Fitting a nanobody to a helical surface of a YlbF family regulator

A surface that mixes greasy side chains with charged and polar ones poses a chemical problem: a binder must cover the first kind while repaying the second for any water it displaces. The helical site on this target, a YlbF family regulator from Eubacterium cellulosolvens, is such a surface. All structures and binding effects here are computed, and none is measured in a laboratory.

Target sequence: MDEVTVKLQELINAMKKSEDYVRYRELEAKLNNDPEMRQRIDQYRQRVFDMQQADRDLFEETDYVLHEFNTLLTEQTASDFLDAEGAVCRMIQRVVDAINREVDVKIPRV

Starting nanobody: EVQLVESGGGLVQAGGFLRLSCELRGSTSSTYYVAWFRQAPGKEREFVAGMLTNTLYGEFVKGRFTISRDNAKSTVYLQMSSLKPEDTAIYFCARAGLGLSLRDPDSYAYWGRGTQVTVSS

The predicted pose of the binder on its target:
């Protein structure tokens, strides 16, 4: 096993031991007992993803979506889970960004 | 474009109270999600309270703060009581944009400039 693979596994283990990841997994396990709420969370996540892919100003549509999902988004367990998921995604993005910034490949210009 | 203007910050003794105001300009809708965040020196912005129809509070609030709104004045309030030195921070109001978590500052599209709250012991 080469050195890069060894260090990658050490990084992955550290990420899995982080406070953010542990909390995310605890909240995910809590949602296993509430499949209806989990489905509503997934519906919201999909709606946000679809709107982020749209090539237009979405302020009025954003207000409608937040109103539609108001009860879910103000429920403590759902809010905690979405916050924890965001924290894990930010941690992953910081790692990816650091790698891309520091181990870059020069792209030929044509 | 939407603008948010905070007011009501200041210096207060521990155990005291303050009422923060956030006036929203440039929108006539009454169906927008607005939240208060705070930022102490050297720390990240922390969710305090937010509302649309229902309310959501940060865990540290523990019933000490109440968020409310007056749609006729396009104003959102944060009533703060039982203030502690730990509550010393710049308090920002923000209007939600597109994002997953309403406690995440990155889910907010518009921000006020903030109002300082200082709680002395």

Numbering runs sequentially along each chain, without an antibody scheme. Edited residues are always the binder's, and the residues they touch are the target's. Each step modifies the reference, the best design so far, which at first is the starting nanobody.

Step 1 changes Ser101 to Leu in the CDR3 loop. The serine rests against target Leu82 and hydrogen-bonds to Asp83. Is this variant worse at binding than the reference?

Prediction: Yes, worse. Leucine keeps the Leu82 contact but cannot bond to Asp83, and binder Leu98 leaves target Val48, Met51 and Gln52. Despite new contacts from binder Leu100 and Ala109, trading a polar bond for greasy bulk seems unprofitable.

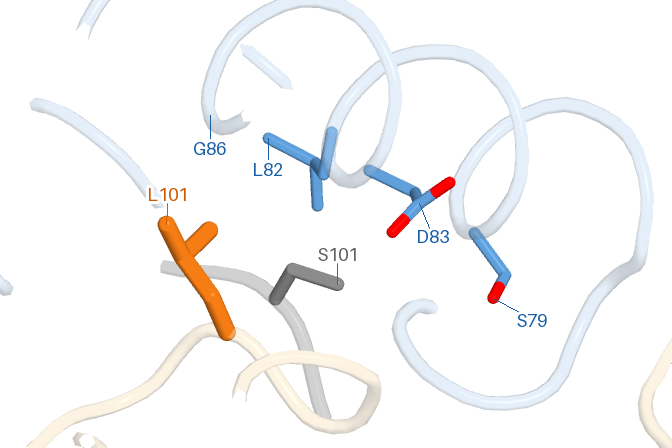
Ser101 to Leu near target Ser79, Leu82, Asp83 and Gly86, with the old side chain gray, the new one orange and the target's residues blue. These views use one predicted model apiece and draw its polar contacts as dashes; the text counts only contacts that most of the models share.

Step 2 changes Thr55 to Ala in CDR2, where the threonine only grazes target Thr74. What is the verdict?

Prediction: Neutral, with binding about the same, so the reference stays. Alanine grazes Thr74 too, suggesting that the threonine's hydroxyl contributes little.

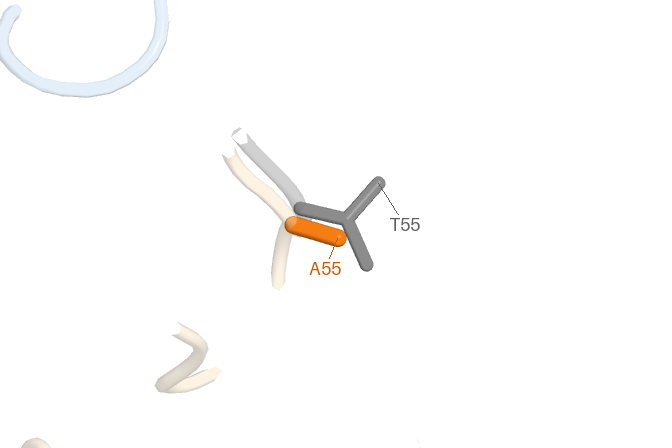
Thr55 to Ala, with no target residue close enough to draw.

Step 3 changes Arg95 to His and Leu102 to Met, both in CDR3. The arginine forms a salt bridge with target Asp63, and the leucine lies against Leu73. Does the pair weaken or strengthen the grip?

Prediction: It weakens it. Met102 reaches Leu66 as well as Leu73, but His95, shorter and usually uncharged, gives up the salt bridge and touches Phe59. The lost charge pair is a plausible cause, though binder Leu52 and Asn54 also lose contacts.

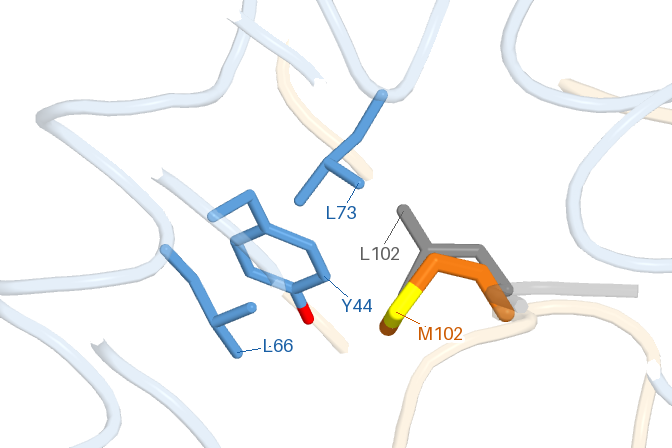
Leu102 to Met near target Tyr44, Leu66 and Leu73.

Step 4 changes Leu56 to Thr in CDR2 and Arg103 to Tyr in CDR3. The leucine covers target Thr74 and Ser79, while the arginine hydrogen-bonds to Ser79, pairs with Asp80 and lies along Asp83. How does the variant compare with the reference in affinity?

Prediction: It falls far short, and no reliable bound arrangement emerges. Removing a positive charge beside acidic residues is a likely cost, but cannot be separated from the edit at 56.

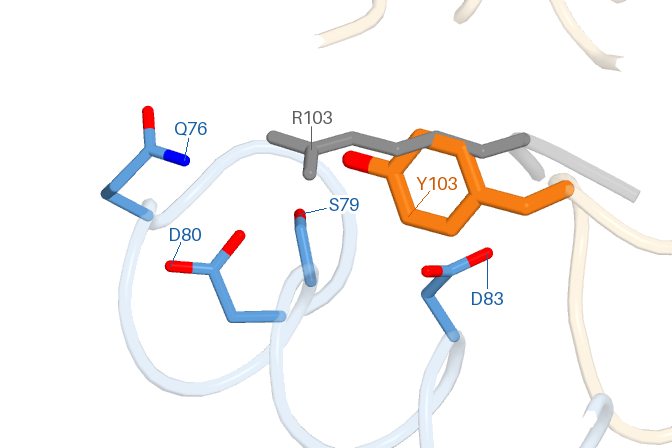
Arg103 to Tyr near target Gln76, Ser79, Asp80 and Asp83.

Step 5 changes Thr53 to Ser in CDR2 and Asp106 to Phe in CDR3. The threonine brushes target His67 and Asn70, and the aspartate brushes Arg90. Does this variant bind worse than the reference?

Prediction: Yes, it does. Ser53 makes a backbone hydrogen bond with Asn70 and Phe106 leans on Arg90, but binder Asn54 and Leu56 lose contact with target Asn70 and Thr74, respectively. Those losses, or removing a negative charge near Arg90, may outweigh the gains.

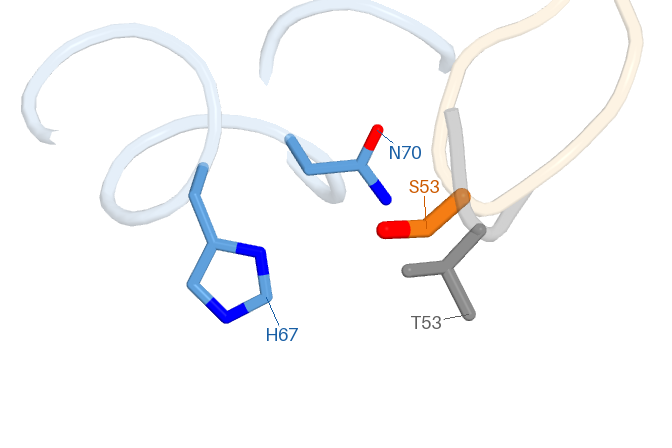
Thr53 to Ser near target His67 and Asn70.

Step 6 changes Leu102 to Val, at the contact with target Leu73. What is the verdict on this edit?

Prediction: Unfavourable, with weaker binding. Valine still touches Leu73, so the contacts alone do not explain the drop. Being shorter and branched nearer the backbone, it probably fits this greasy spot less well.

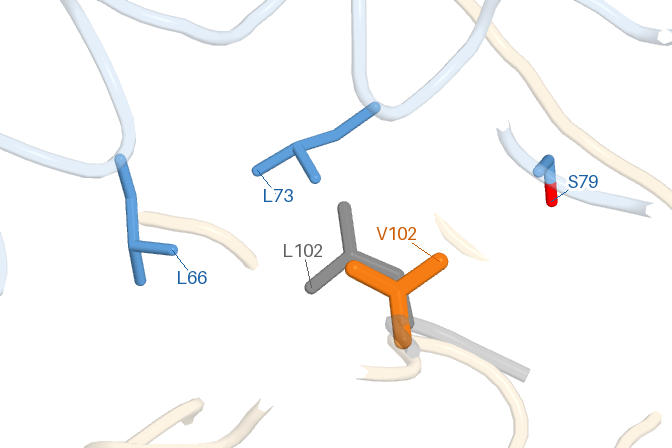
Leu102 to Val near target Leu66, Leu73 and Ser79.

Step 7 changes Ser101 to Leu and Ser107 to Asn in CDR3. Ser101 meets target Leu82 and bonds to Asp83, whereas Ser107 has no lasting partner. Is the grip weakened or strengthened?

Prediction: Greatly weakened. Leu101 again loses the Asp83 bond, and Asn107 finds no steady partner. The drop exceeds that in step 1, suggesting an added cost from Asn107 that the contacts do not explain.

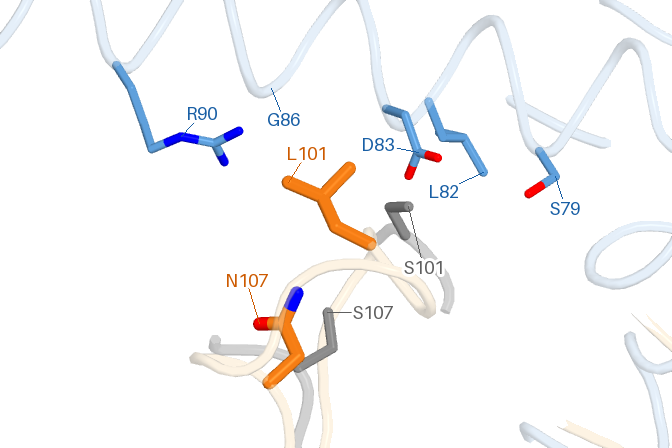
Ser101 to Leu and Ser107 to Asn, with target Ser79, Leu82, Asp83, Gly86 and Arg90.

Step 8 changes Asn54 to Phe in CDR2 and Leu100 to Met in CDR3. The asparagine touches target Asn70 and hydrogen-bonds to Thr74, and the leucine sits against Arg45 and Val48. How does affinity compare with the reference?

Prediction: It falls short. Met100 keeps the leucine's partners and adds a backbone hydrogen bond with Tyr44. Phe54 covers Asn70 and Thr74 without bonding to either. Leaving those polar groups unpaid may be the cost, although contacts also shift elsewhere.

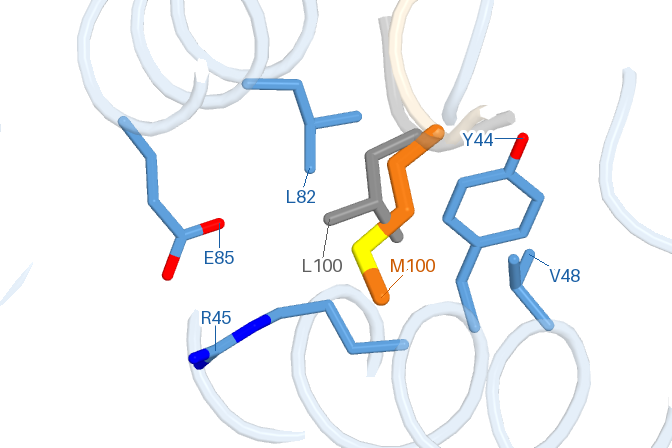
Leu100 to Met near target Tyr44, Arg45, Val48, Leu82 and Glu85.

Step 9 changes Thr53 to Met and Ser101 to Asp. The threonine skims target His67 and Asn70, and the serine touches Leu82 and bonds to Asp83. Is the variant a worse binder than the reference?

Prediction: Yes, worse. Met53 settles against His67 and Asn70, but Asp101 puts a negative charge beside Asp83. Repulsion is a likely contributor, along with the loss of binder Asn54's bond to target Thr74.

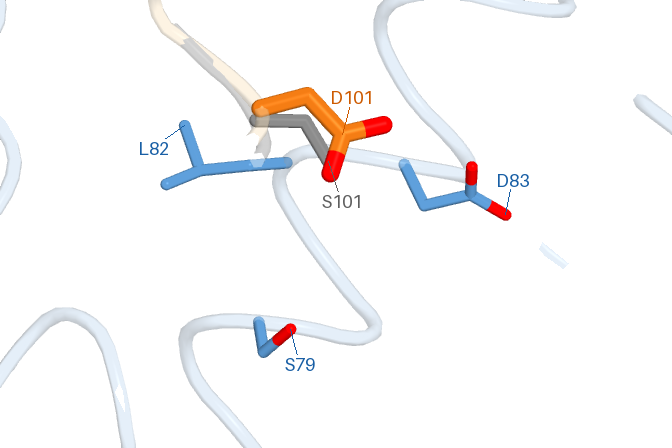
Ser101 to Asp near target Ser79, Leu82 and Asp83.

Step 10 changes Leu56 to Ile and Ser101 to Leu. The leucine contacts target Thr74 and Ser79, and the serine contacts Leu82 and Asp83. What is the verdict on the pair?

Prediction: Unfavourable, as binding weakens. Ile56 keeps the same partners, but the nanobody shifts, Leu101 moves to Val48, and binder Leu98 loses target Val48 and Met51. Since Leu101 alone is predicted to hurt, little can be concluded about Ile56.

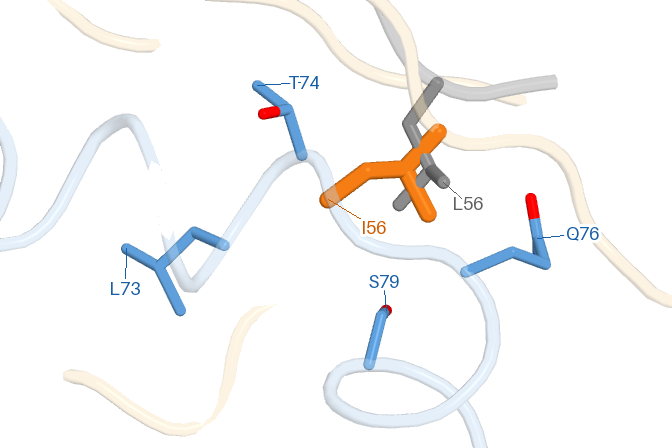
Leu56 to Ile near target Leu73, Thr74, Gln76 and Ser79.

Step 11 changes Asn54 to Gly and Arg103 to Ser. The asparagine bonds to target Thr74, and the arginine engages Ser79, Asp80 and Asp83. Does this loosen or tighten the grip?

Prediction: It loosens it greatly, leaving no trustworthy model of the complex. Both edits remove side chains that make polar bonds, probably costing anchors in CDR2 and CDR3 at once.

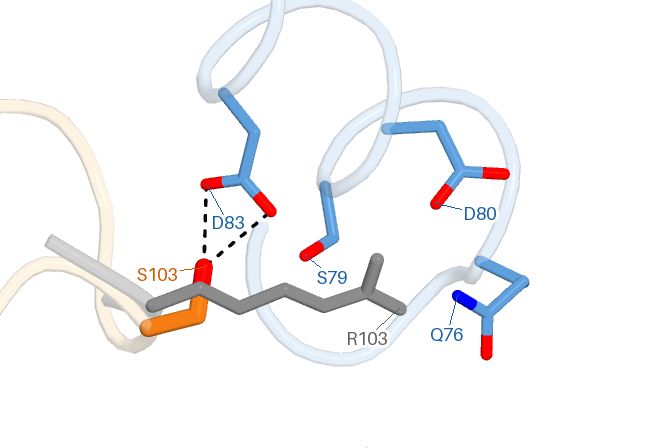
Arg103 to Ser near target Gln76, Ser79, Asp80 and Asp83.

Step 12 changes Asn54 to Phe and, in CDR3, Gly97 to Phe. The asparagine meets target Asn70 and Thr74, while the glycine lightly touches Thr62 and Leu66. How does the variant measure up in affinity?

Prediction: It falls far below the reference, and its placement is uncertain. Phe54 still allows a modelled complex in step 8, so suspicion falls on Phe97, whose ring may lack room or distort the loop.

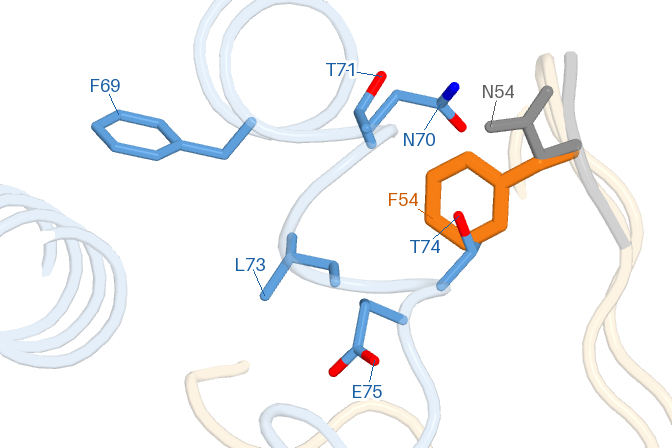
Asn54 to Phe, laid onto the reference's pose, near target Phe69, Asn70, Thr71, Leu73, Thr74 and Glu75.

Step 13 changes Thr31 to Met in CDR1, where the threonine just reaches target Asp63. Is this variant worse at binding than the reference?

Prediction: No, it is better, and it becomes the reference. Methionine extends to Tyr64 and His67, and binder Arg103 rests more closely on target Asp80. The long, flexible side chain probably helps by covering ring surfaces that threonine cannot reach.

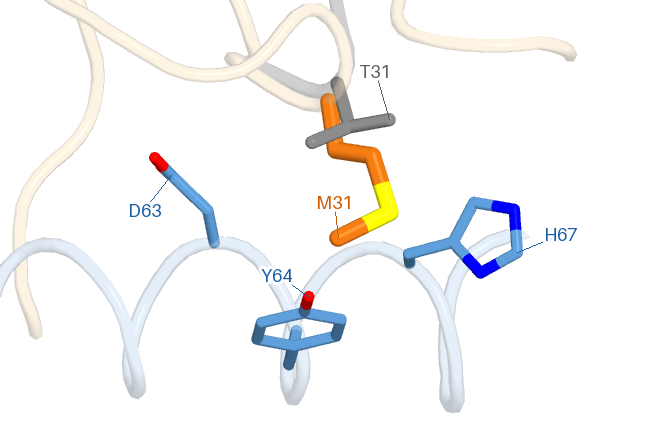
Thr31 to Met near target Asp63, Tyr64 and His67.

Step 14 changes Leu52 to Asn in CDR2 and Ser101 to Tyr. In the current reference, the leucine lies against target His67 and Asn70, and the serine against Leu82. What is the verdict?

Prediction: Favourable. Binding improves, and both edits are carried forward. Asn52 hydrogen-bonds to Asn70, while Tyr101 spreads over Leu82, Glu85 and Gly86 and bonds to Glu85. Binder Tyr33 and Leu102 also gain contact with target Leu66. Each new side chain offers a polar partner, which may explain the gain, but neither can be credited alone.

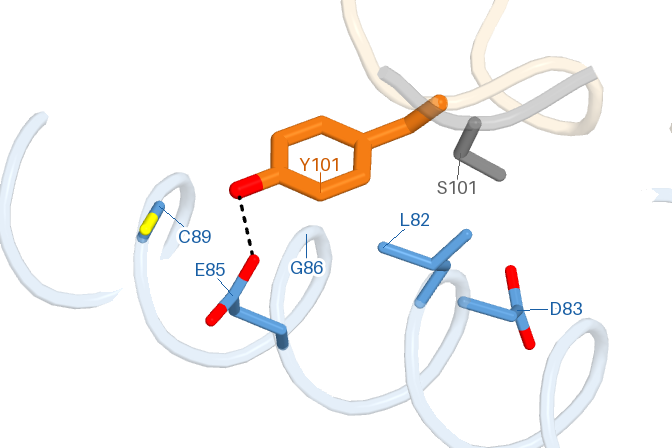
Ser101 to Tyr near target Leu82, Asp83, Glu85, Gly86 and Cys89.

Step 15 changes Leu102 to Tyr. The leucine now touches both target Leu66 and Leu73. Does the edit weaken or strengthen the grip?

Prediction: It weakens it sharply, and no dependable bound position is found. Tyrosine is probably too bulky or polar here. Together with the valine result, this suggests a spot closely matched to leucine.

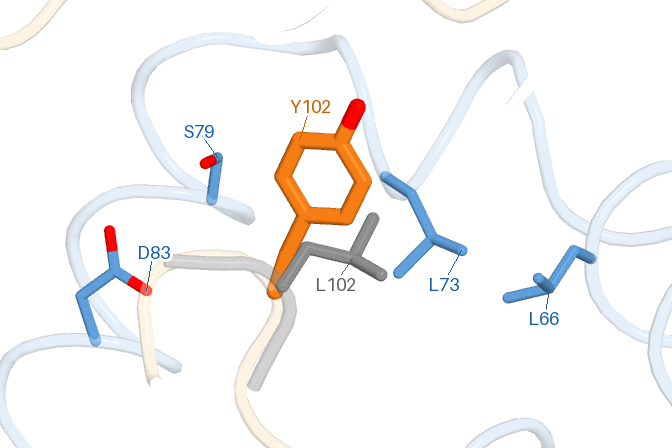
Leu102 to Tyr near target Leu66, Leu73, Ser79 and Asp83.

Step 16 changes Ser29 to Phe and Tyr33 to Trp, both in CDR1. The serine hydrogen-bonds to target Asp63, and the tyrosine rests on Leu66. How does affinity compare with the reference?

Prediction: It matches closely, and neither edit is kept. Trp33 spans Leu66 and Thr74, while Phe29 loses the bond and makes no steady contact. A gain and a loss may be cancelling.

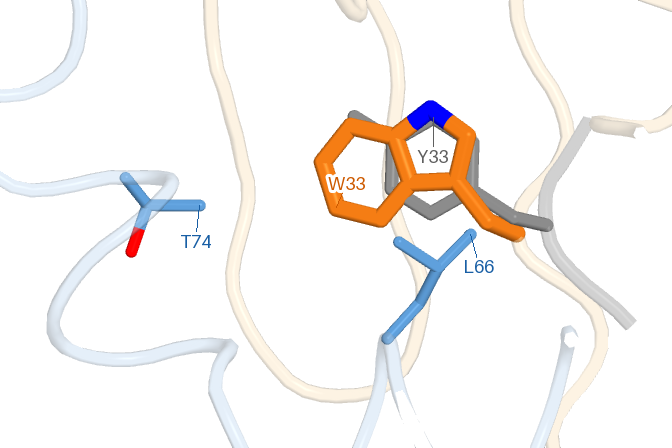
Tyr33 to Trp near target Leu66 and Thr74.

Step 17 changes Tyr33 to Trp and Thr55 to Ala. The tyrosine touches target Leu66, and the threonine grazes Thr74. Does this variant bind worse than the reference?

Prediction: No, better, and both edits enter the reference. Trp33 again reaches Leu66 and Thr74, while Ala55 remains marginal. Since Ala55 alone is neutral in step 2, the broader ring is the likelier source of the gain, though that comparison involves an earlier design.

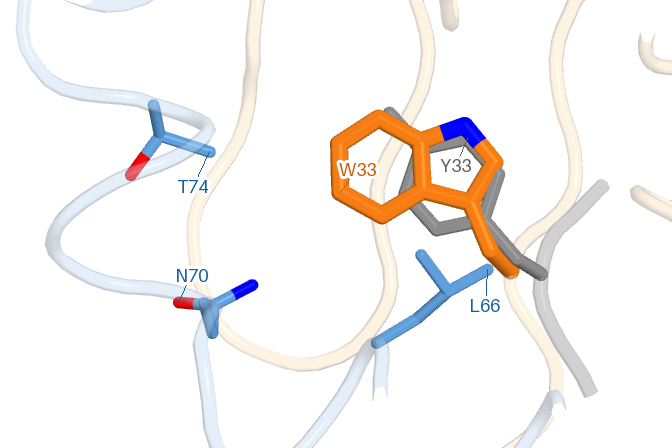
Tyr33 to Trp near target Leu66, Asn70 and Thr74.

Step 18 changes Trp33 to Tyr and Asn52 to Leu. The tryptophan covers target Leu66 and Thr74. The asparagine touches His67 and hydrogen-bonds to Asn70 and the Leu66 backbone. What is the verdict on these reversals?

Prediction: Unfavourable, with weaker binding. Tyr33 keeps only Leu66, and Leu52 only His67. Binder Thr53 switches its bond from target His67 to Asn70, and binder Asn54 loses its bonds to Asn70. Less coverage and a disrupted polar network probably share the blame.

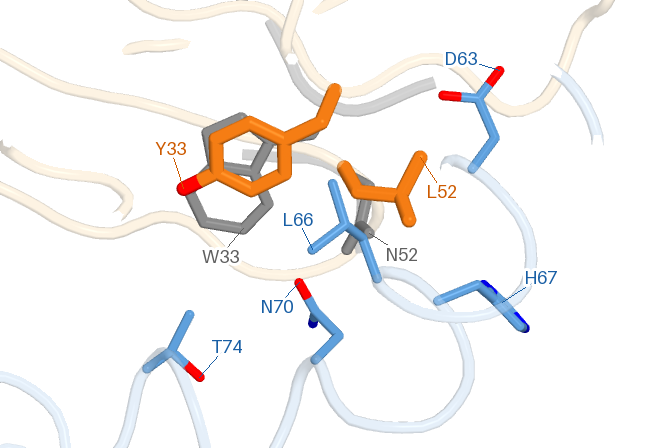
Asn52 to Leu and Trp33 to Tyr, with target Asp63, Leu66, His67, Asn70 and Thr74.

Step 19 changes Asn52 to Phe and Tyr101 to Phe. The asparagine bonds to target Asn70 and the Leu66 backbone, and the tyrosine covers Leu82, Glu85 and Gly86 while bonding to Glu85. Is the grip weakened or strengthened?

Prediction: Greatly weakened. Phe52 touches Asp63, Leu66, His67 and Asn70, and Phe101 keeps the tyrosine's neighbours, but neither side chain can make the old hydrogen bonds. Coverage apparently cannot replace polar pairing, though each edit's share is unknown.

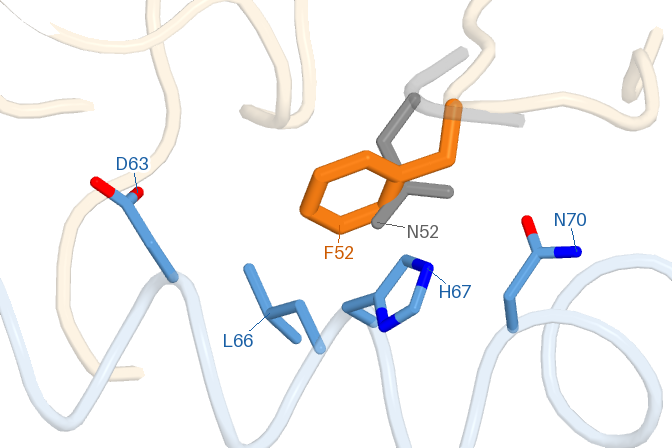
Asn52 to Phe near target Asp63, Leu66, His67 and Asn70.

The best design is the one from step 17, carrying Thr31 to Met, Tyr33 to Trp, Leu52 to Asn, Thr55 to Ala and Ser101 to Tyr. It is predicted to bind far better than the starting nanobody, with a confidently modelled interface.

Final sequence: EVQLVESGGGLVQAGGFLRLSCELRGSTSSMYWVAWFRQAPGKEREFVAGMNTNALYGEFVKGRFTISRDNAKSTVYLQMSSLKPEDTAIYFCARAGLGLYLRDPDSYAYWGRGTQVTVSS

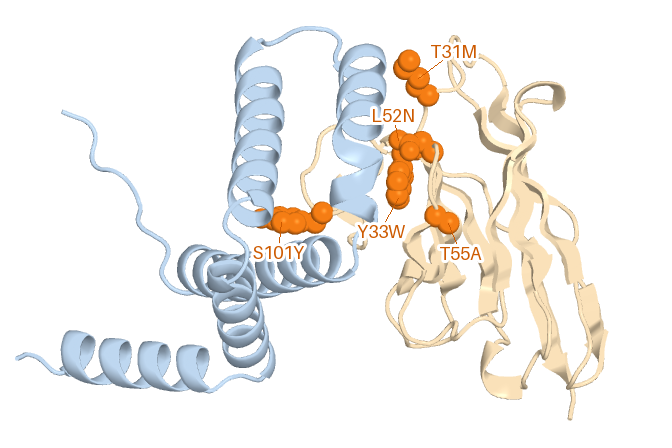
The final complex, with the target pale blue, the binder pale orange and the side chains that differ from the start as orange spheres.

What does this target want? The predictions favor nonpolar coverage of the proper size: binder Met31 over target Tyr64 and His67, Trp33 across Leu66 and Thr74, and Leu102 against Leu66 and Leu73. Binder Leu98 and Leu100 cover the patch around target Val48.

They also favor polar partners for polar groups: binder Asn52 and Asn54 at target Asn70, Thr53 at His67, and Tyr101 bonding to Glu85. Binder Arg95, Arg103 and Asp104 supply opposite charges for target Asp63, the Asp80 and Asp83 pair, and Arg90, respectively. Support for these polar choices comes mostly from paired edits and modelled contacts.

The predictions argue against leucine at binder position 101 and valine or tyrosine at 102. Less directly, they warn against an acid beside target Asp83, a bulky ring at binder position 97, losing either binder arginine, and replacing the hydrogen-bonding side chains at 52, 54 or 101 with purely greasy ones.